# Fitting a nanobody to a Deinococcus NTF2 family protein

A tryptophan sits on a strand of our target, a nuclear transport factor 2 family protein from Deinococcus, offering its broad ring to a binder. The same site includes arginines and proline-bearing loops. Our binder is a 115-residue nanobody.

Target sequence: MIEQLIQVYFDGLYTSDPQKLSRVFHPQAHYITPSQGDFLQLSLQAYLQRVSQRTSLEGSGFIRTDHIEQIELLTEDTALAVVKCSLPGRHFTDLLALVKTEGRWTIVSKVFHWEPLPDSERMTP

Starting nanobody: QVQLQESGGGLVQAGGSLRLSCAASGSISGTWILTWYRQAPGKQREWVATMLSDGTTEYASSVEGRFTLSRDNAKNTVYLQMNSLKPEDTAVYYCNLEDRGDFYWGQGTQVTVSS

Folding the sequences together gives this model.
């Protein structure tokens, strides 16, 4: 199920676990963002390396806001999803392209935008 | 290439304060993310606080209200003001800079809080 695959994707981000992410992405997947003046394009391997530089947010008190906005099945083997998630200080909107091969769904493209956390200036010591 | 220089660690009594600095040299874009992590002996490294280049900040629950991020853009330096320190805050503190798809790490600075 695409929903279950996306839940593993969210868990992989929250726990900074490249093994979880590698299970949901196609090996040839692309990672692209033009967010906040950055333009970044990574292969899956480079993306997973980037994830490995972070630390799990489990136990930190960070509040997860991840959820699925939309899933659209275009054909029996192609789909799109729009999802929301967060990392410290950043809110993400991800456009995910998915394909089904050999009975298995994988993400083949992650295109996303992130923006700073609203009201960050009101988080005082 | 970017280089990070950490400073400000040391020994302090519980209830005291320290200010850590993370100074960056080299070419940095206008969109960077700076994160403080810490690692106590025998424990996993944990997230402490994050600052974005636009001034956005977020803190781990264990430090919120006691630690404050600030910056001096002229010096390319981010500060972590640590107040009301507890023995549980004892750790090596690392700064990490994410810029243009690359990650840079400081060498770490030891903070020791005695009871």
């Amino acid at each position: 199920m695409i929903e279950q695959l996306i839940q593993v994707y969210f868990d992989g981000l929250y726990t900074s676990d490249p093994q979880k992410l590698s299970r949901v992405f196609h090996p040839q997947a692309h990672y692209i963002t033009p967010s906040q003046g950055d333009f970044l394009q990574l292969s899956l391997q480079a993306y997973l390396q980037r994830v490995s530089q972070r630390t799990s947010l489990e136990g930190s008190g960070f509040i997860r806001t991840d959820h699925i906005e939309q899933i659209e099945l275009l054909t029996e083997d192609t789909a799109l999803a729009v999802v929301k998630c967060s990392l410290p200080g950043r809110h993400f909107t991800d456009l995910l392209a998915l394909v089904k091969t050999e009975g298995r769904w994988t993400i083949v493209s992650k295109v996303f935008h992130w923006e700073p956390l609203p009201d960050s200036e009101r988080m005082t010591p | 290439q970017v280089q990070l220089q950490e400073s400000g660690g040391g020994l302090v009594q519980a209830g005291g304060s320290l200010r850590l600095s993370c100074a960056a040299s080299g070419s940095i874009s206008g969109t960077w993310i700076l994160t403080w992590y810490r690692q106590a002996p025998g424990k996993q490294r944990e997230w402490v606080a994050t600052m974005l280049s636009d001034g956005t900040t977020e803190y781990a629950s264990s430090v919120e209200g006691r630690f404050t991020l600030s910056r001096d853009n002229a010096k390319n330096t981010v500060y972590l003001q640590m107040n009301s320190l507890k023995p549980e805050d004892t750790a090596v503190y690392y700064c990490n800079l994410e810029d243009r798809g690359d990650f840079y790490w400081g060498q770490g600075t030891q903070v020791t809080v005695s009871s």

Every structure and outcome here is a computational prediction, untested by experiment. Residues are numbered sequentially along each chain, without an antibody numbering scheme.

At the start, the nanobody's first binding loop, CDR1, rests I33 against the target's R90 and that tryptophan, W114. CDR2 covers target P88, G89 and P116, while CDR3 meets target R50, Q53 and R54.

## 1. D54→N

D54→N versus the starting design: much stronger predicted binding. This CDR2 residue packs against target P116 in either form. Nearby, binder L52 trades target R90 for W114, and binder T56 gains a hydrogen bond to the backbone of target L117. Shedding a charge while keeping the shape may help the loop settle. N54 is carried forward.

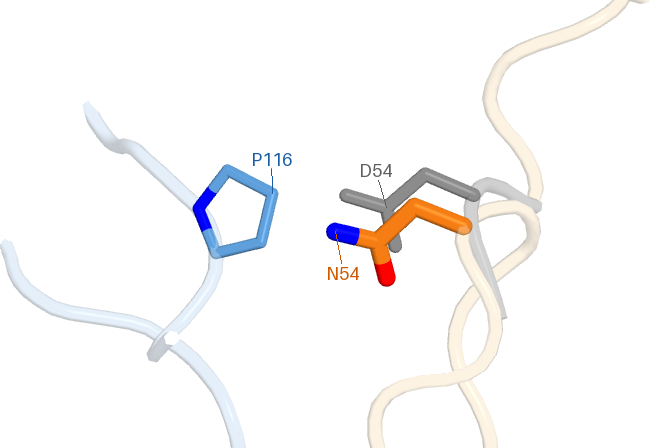
D54→N beside target P116, with the old side chain gray, the new one orange and target residues blue. Dashes in these pictures mark polar contacts in a single prediction; a bond that most other predictions lack is treated as absent in the text.

## 2. T31→D, L52→W and G101→Y

Together, these mutations are predicted to destabilize the complex severely. Beforehand, binder T31 touches target Q36, L52 lies against target G89, W114 and P116, and G101 grazes target L40 and R50. The mutant has no reliable pose. Two large rings may crowd the interface, but with all three loops changed, the cause is unclear.

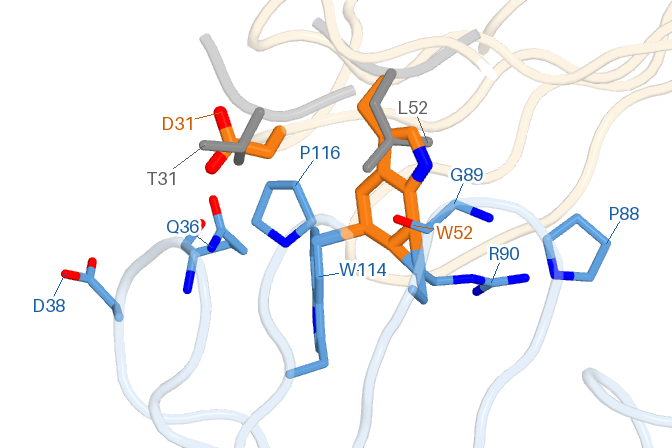
L52→W and T31→D, with target residues including Q36, G89, W114 and P116.

## 3. L52→Y

Predicted binding under L52→Y is badly impaired. Leucine fits against target G89, W114 and P116, whereas tyrosine yields no convincing complex. This lone change suggests that the spot suits a compact side chain better than an aromatic ring.

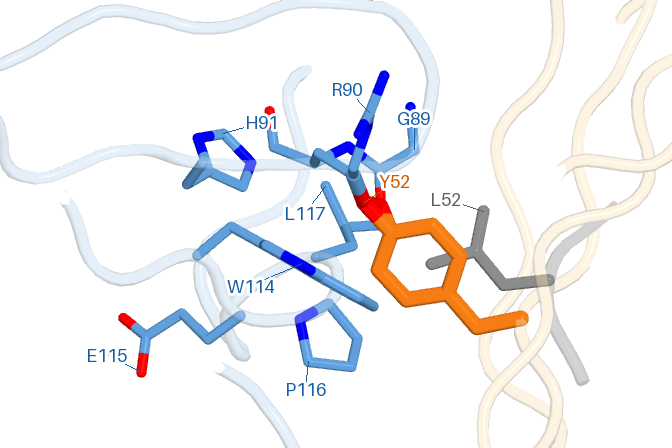
L52→Y among target residues including G89, R90, W114 and P116.

## 4. I33→L and F103→M

Relative to the best design so far, this pair makes a far poorer predicted binder. Binder I33 normally contacts target R90 and W114, and F103 in CDR3 lies against target R50, Q53 and R54. Both replacements stay hydrophobic, yet the docking becomes uncertain, so shape may matter at one or both positions.

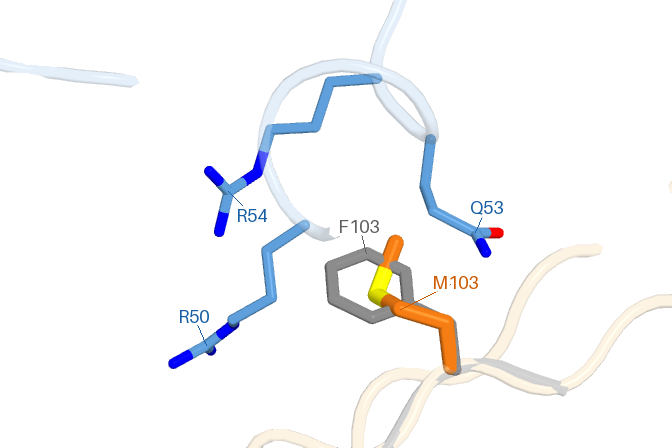
F103→M overlaid on the earlier pose, beside target R50, Q53 and R54.

## 5. I33→L, E98→R and F103→M

This trio versus the best design so far: much weaker in the model. It repeats the previous pair and reverses the charge of binder E98, which forms salt bridges with target R50, R54 and R90. No dependable pose emerges. Repulsion is plausible, but the other two mutations already fare badly without it.

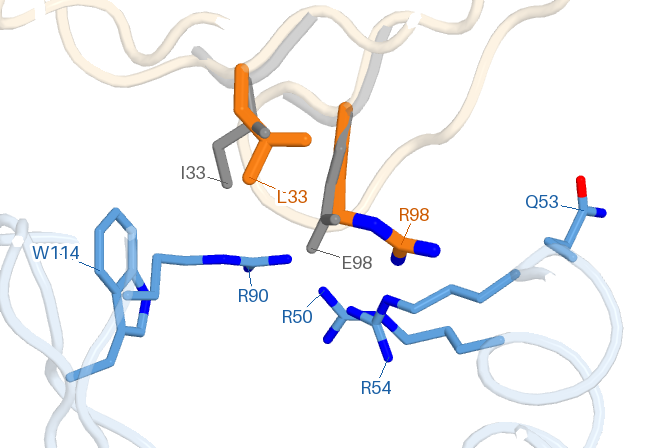
E98→R and I33→L overlaid on the earlier pose, with target R50, Q53, R54, R90 and W114.

## 6. I33→G and F103→L

The computed outcome of this pair is a greatly destabilized complex. Glycine removes the side chain that meets target R90 and W114, while leucine replaces the flat ring along target R50, Q53 and R54. Either loss of packing could explain why the mutant cannot be placed with confidence.

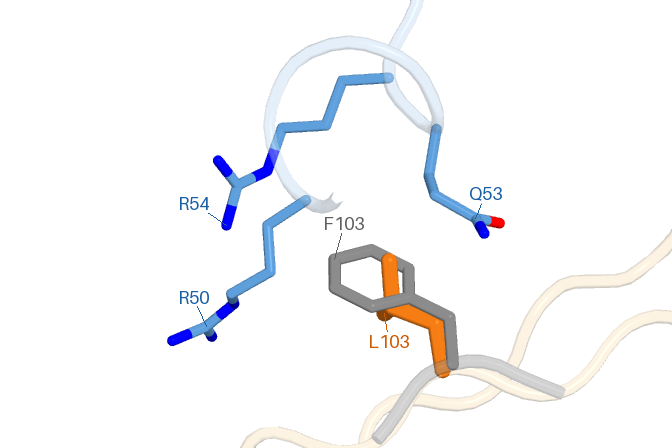
F103→L overlaid on the earlier pose, near target R50, Q53 and R54.

## 7. T50→G

Modelled binding under T50→G is sharply impaired. Binder T50 only brushes target P88, so its contacts do not explain the loss of a credible pose. Glycine's flexibility may loosen the base of CDR2.

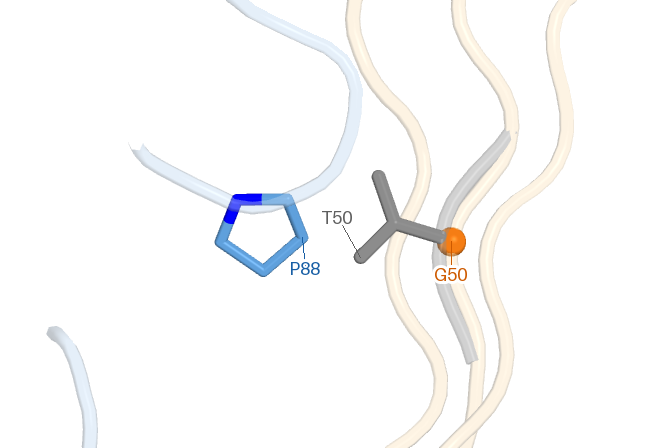
T50→G overlaid on the earlier pose, next to target P88.

## 8. E98→F

Compared with the best design so far, E98→F gives a much poorer predicted binder. Phenylalanine cannot keep the salt bridges to target R50, R54 and R90, and no clear binding mode remains. The cost may come from uncompensated loss of charge pairing, the ring's bulk, or both.

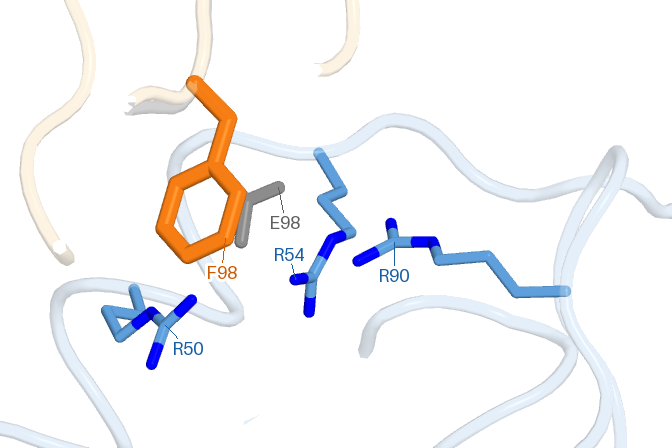
E98→F overlaid on the earlier pose, among target R50, R54 and R90.

## 9. I33→V, L52→I and N54→T

These three versus the best design so far: stronger predicted binding. Binder V33 retains target R90 and W114, T54 retains target P116, and I52 adds target R90 to leucine's contacts. All three new side chains branch close to the backbone, which may firm up the packing, though none can be credited alone. All are carried forward.

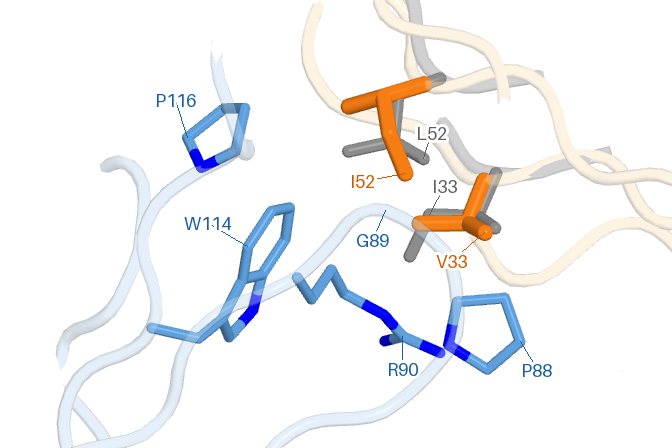
L52→I and I33→V, with target P88, G89, R90, W114 and P116.

## 10. Y59→N, D102→A and F103→R

This combination is expected to destabilize the complex heavily. Binder Y59 and D102 have no consistent target contacts, while F103→R puts a positive charge where the ring meets target R50 and R54. Repulsion could account for the uncertain docking, as could altered loop shapes.

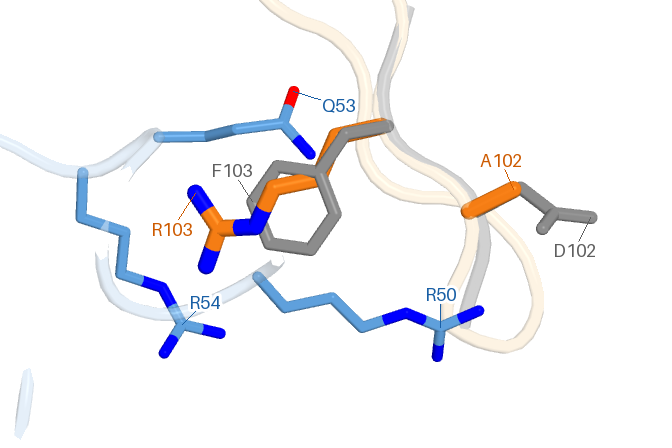
F103→R and D102→A overlaid on the earlier pose, with target R50, Q53 and R54.

## 11. G55→I and E98→F

Predicted binding with this pair is severely impaired, and no trustworthy pose appears. Binder G55 in CDR2 has no lasting target contact, while E98 here bridges to target R54 and R90. The added isoleucine does not rescue E98→F.

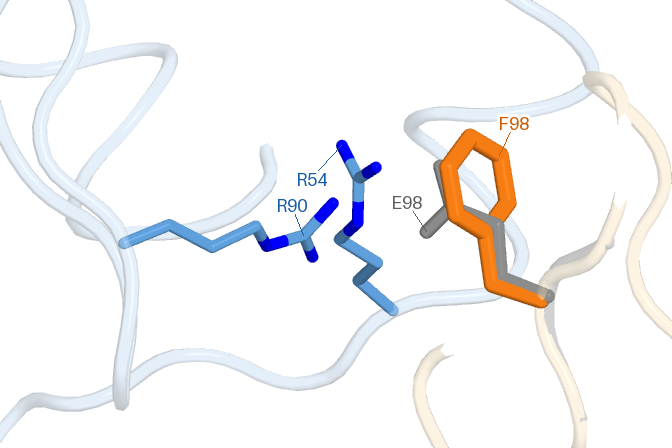
E98→F overlaid on the earlier pose, beside target R54 and R90.

## 12. T56→Y, G101→W and F103→E

Against the best design so far, this mutant is a far poorer binder in the model. Binder Y56 swaps a hydrogen bond for packing against target G89, L117 and P118. Binder W101 reaches target T33, S35, L40, F112 and W114, and E103 trades ring packing for a salt bridge with target R54.

Binder R100 also gains a salt bridge with target D38, but I52 loses target R90 and W114. The new contacts apparently cannot repay what is lost.

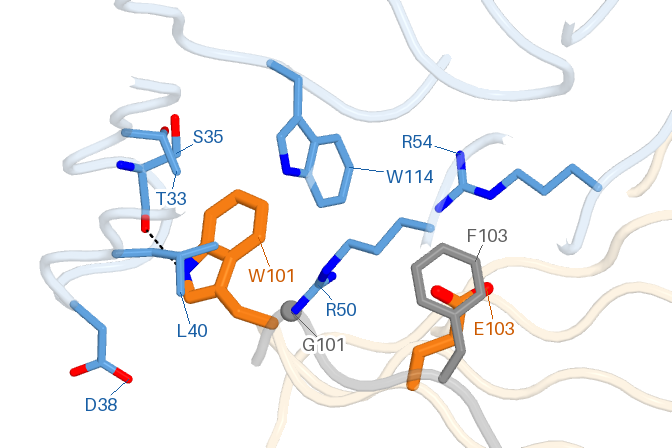
G101→W and F103→E, with target residues including L40, R50, R54 and W114.

## 13. T31→S, T56→F and E98→W

This set versus the best design so far: far weaker computed binding, with no settled pose. Serine trims a side chain touching target Q36 and W114, phenylalanine removes the hydroxyl available to target L117's backbone, and tryptophan forfeits the salt bridges. The last echoes E98→F, although its effect is not isolated.

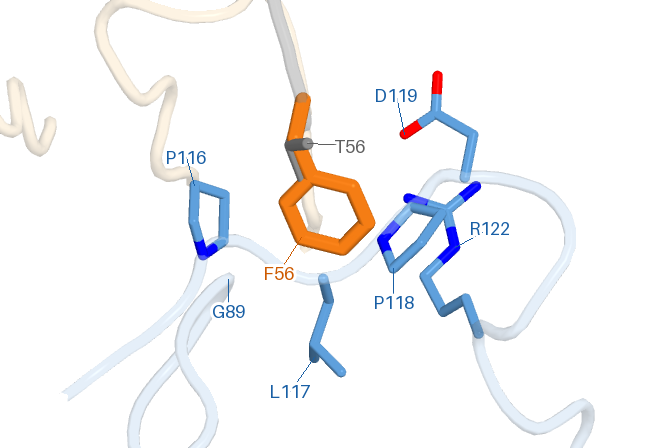
T56→F overlaid on the earlier pose, near target residues including G89, P116 and L117.

## 14. I52→Q and T54→L

The predicted result of this pair is a much less stable complex. Glutamine brings a polar amide to the patch around target W114 and P116, and leucine adds bulk beside that proline. Either might explain why no reliable arrangement is found.

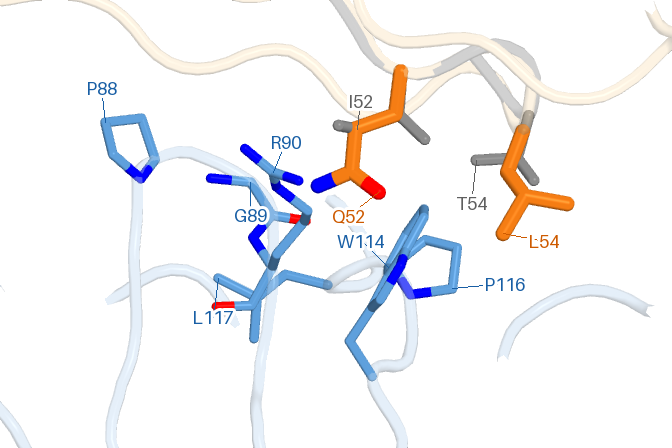
I52→Q and T54→L overlaid on the earlier pose, with target residues including R90, W114 and P116.

## 15. T31→V and E58→Q

Predicted binding under this pair is improved. Binder V31 keeps target Q36 and W114, with a methyl replacing a hydroxyl. Binder Q58 still touches target F62 and hydrogen-bonds to the backbone of target G89, but loses target R122. The contacts offer no clear explanation, though a greasier neighbor may suit W114. Both mutations are kept.

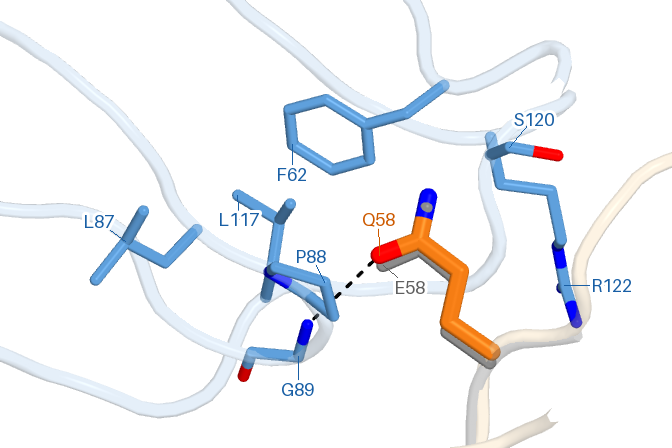
E58→Q, with target residues including F62, G89 and R122.

## 16. I52→T, E98→I and F103→Y

Relative to the best design so far, these mutations give a roughly equivalent predicted binder. Binder T52 loses target R90 and W114, which I98 now packs against in place of forming salt bridges. Binder Y103 keeps target R50, leaves Q53 and R54, and hydrogen-bonds to target R90.

The pose shifts, bringing binder V31 to target P116 and V33 to target G89. This rearrangement may offset the losses, but the mutant is not carried forward.

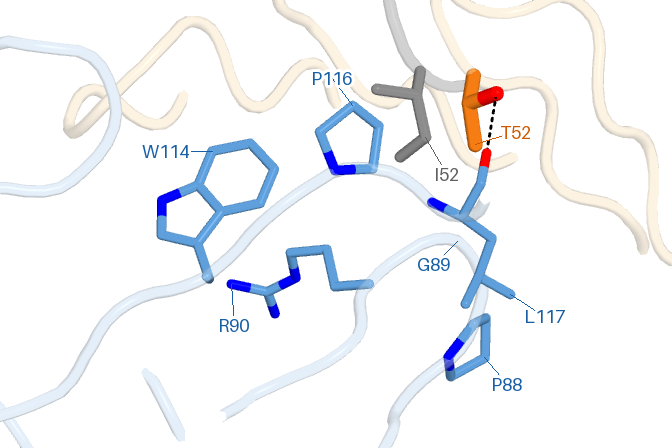
I52→T, with target residues including G89, R90, W114 and P116.

## What this target wants

The best design overall is mutant 15, which differs from the start by T31→V, I33→V, L52→I, D54→T and E58→Q. Its interface is confidently modelled and its predicted binding is far better.

Final nanobody: QVQLQESGGGLVQAGGSLRLSCAASGSISGVWVLTWYRQAPGKQREWVATMISTGTTQYASSVEGRFTLSRDNAKNTVYLQMNSLKPEDTAVYYCNLEDRGDFYWGQGTQVTVSS

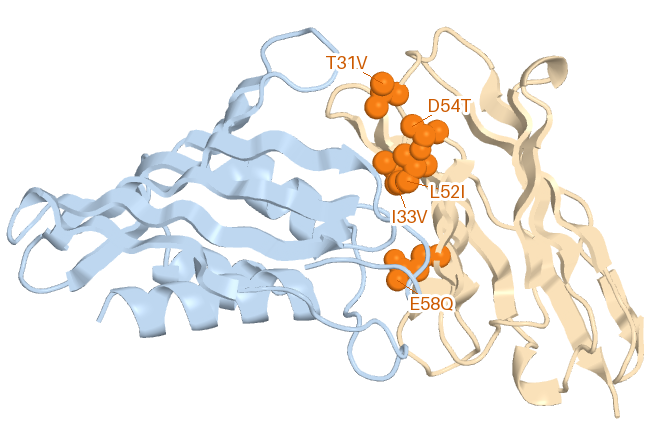
The final complex, with the target pale blue, the binder pale orange and side chains that differ from the start as orange spheres.

The predictions favor compact hydrophobic side chains at binder positions 31, 33 and 52 around target W114, and a small neutral residue at 54 beside target P116. Binder T56 and Q58 supply hydrogen bonds to the target backbone. The framework contributes too, although its contacts go unvaried: W47 covers target L57, F62 and P88, while Y37, R45, S61 and W105 engage the stretch from target Q53 to S60.

At the target's arginines, the predictions favor binder E98 for charge pairing and F103 for flat packing, though a shifted arrangement with T52, I98 and Y103 does about as well. They disfavor aromatic rings at binder positions 52 and 98, glycine at 50 and, less certainly because other mutations always accompany it, loss of the ring at 103. On this surface, the predicted gains come from small adjustments of shape and polarity.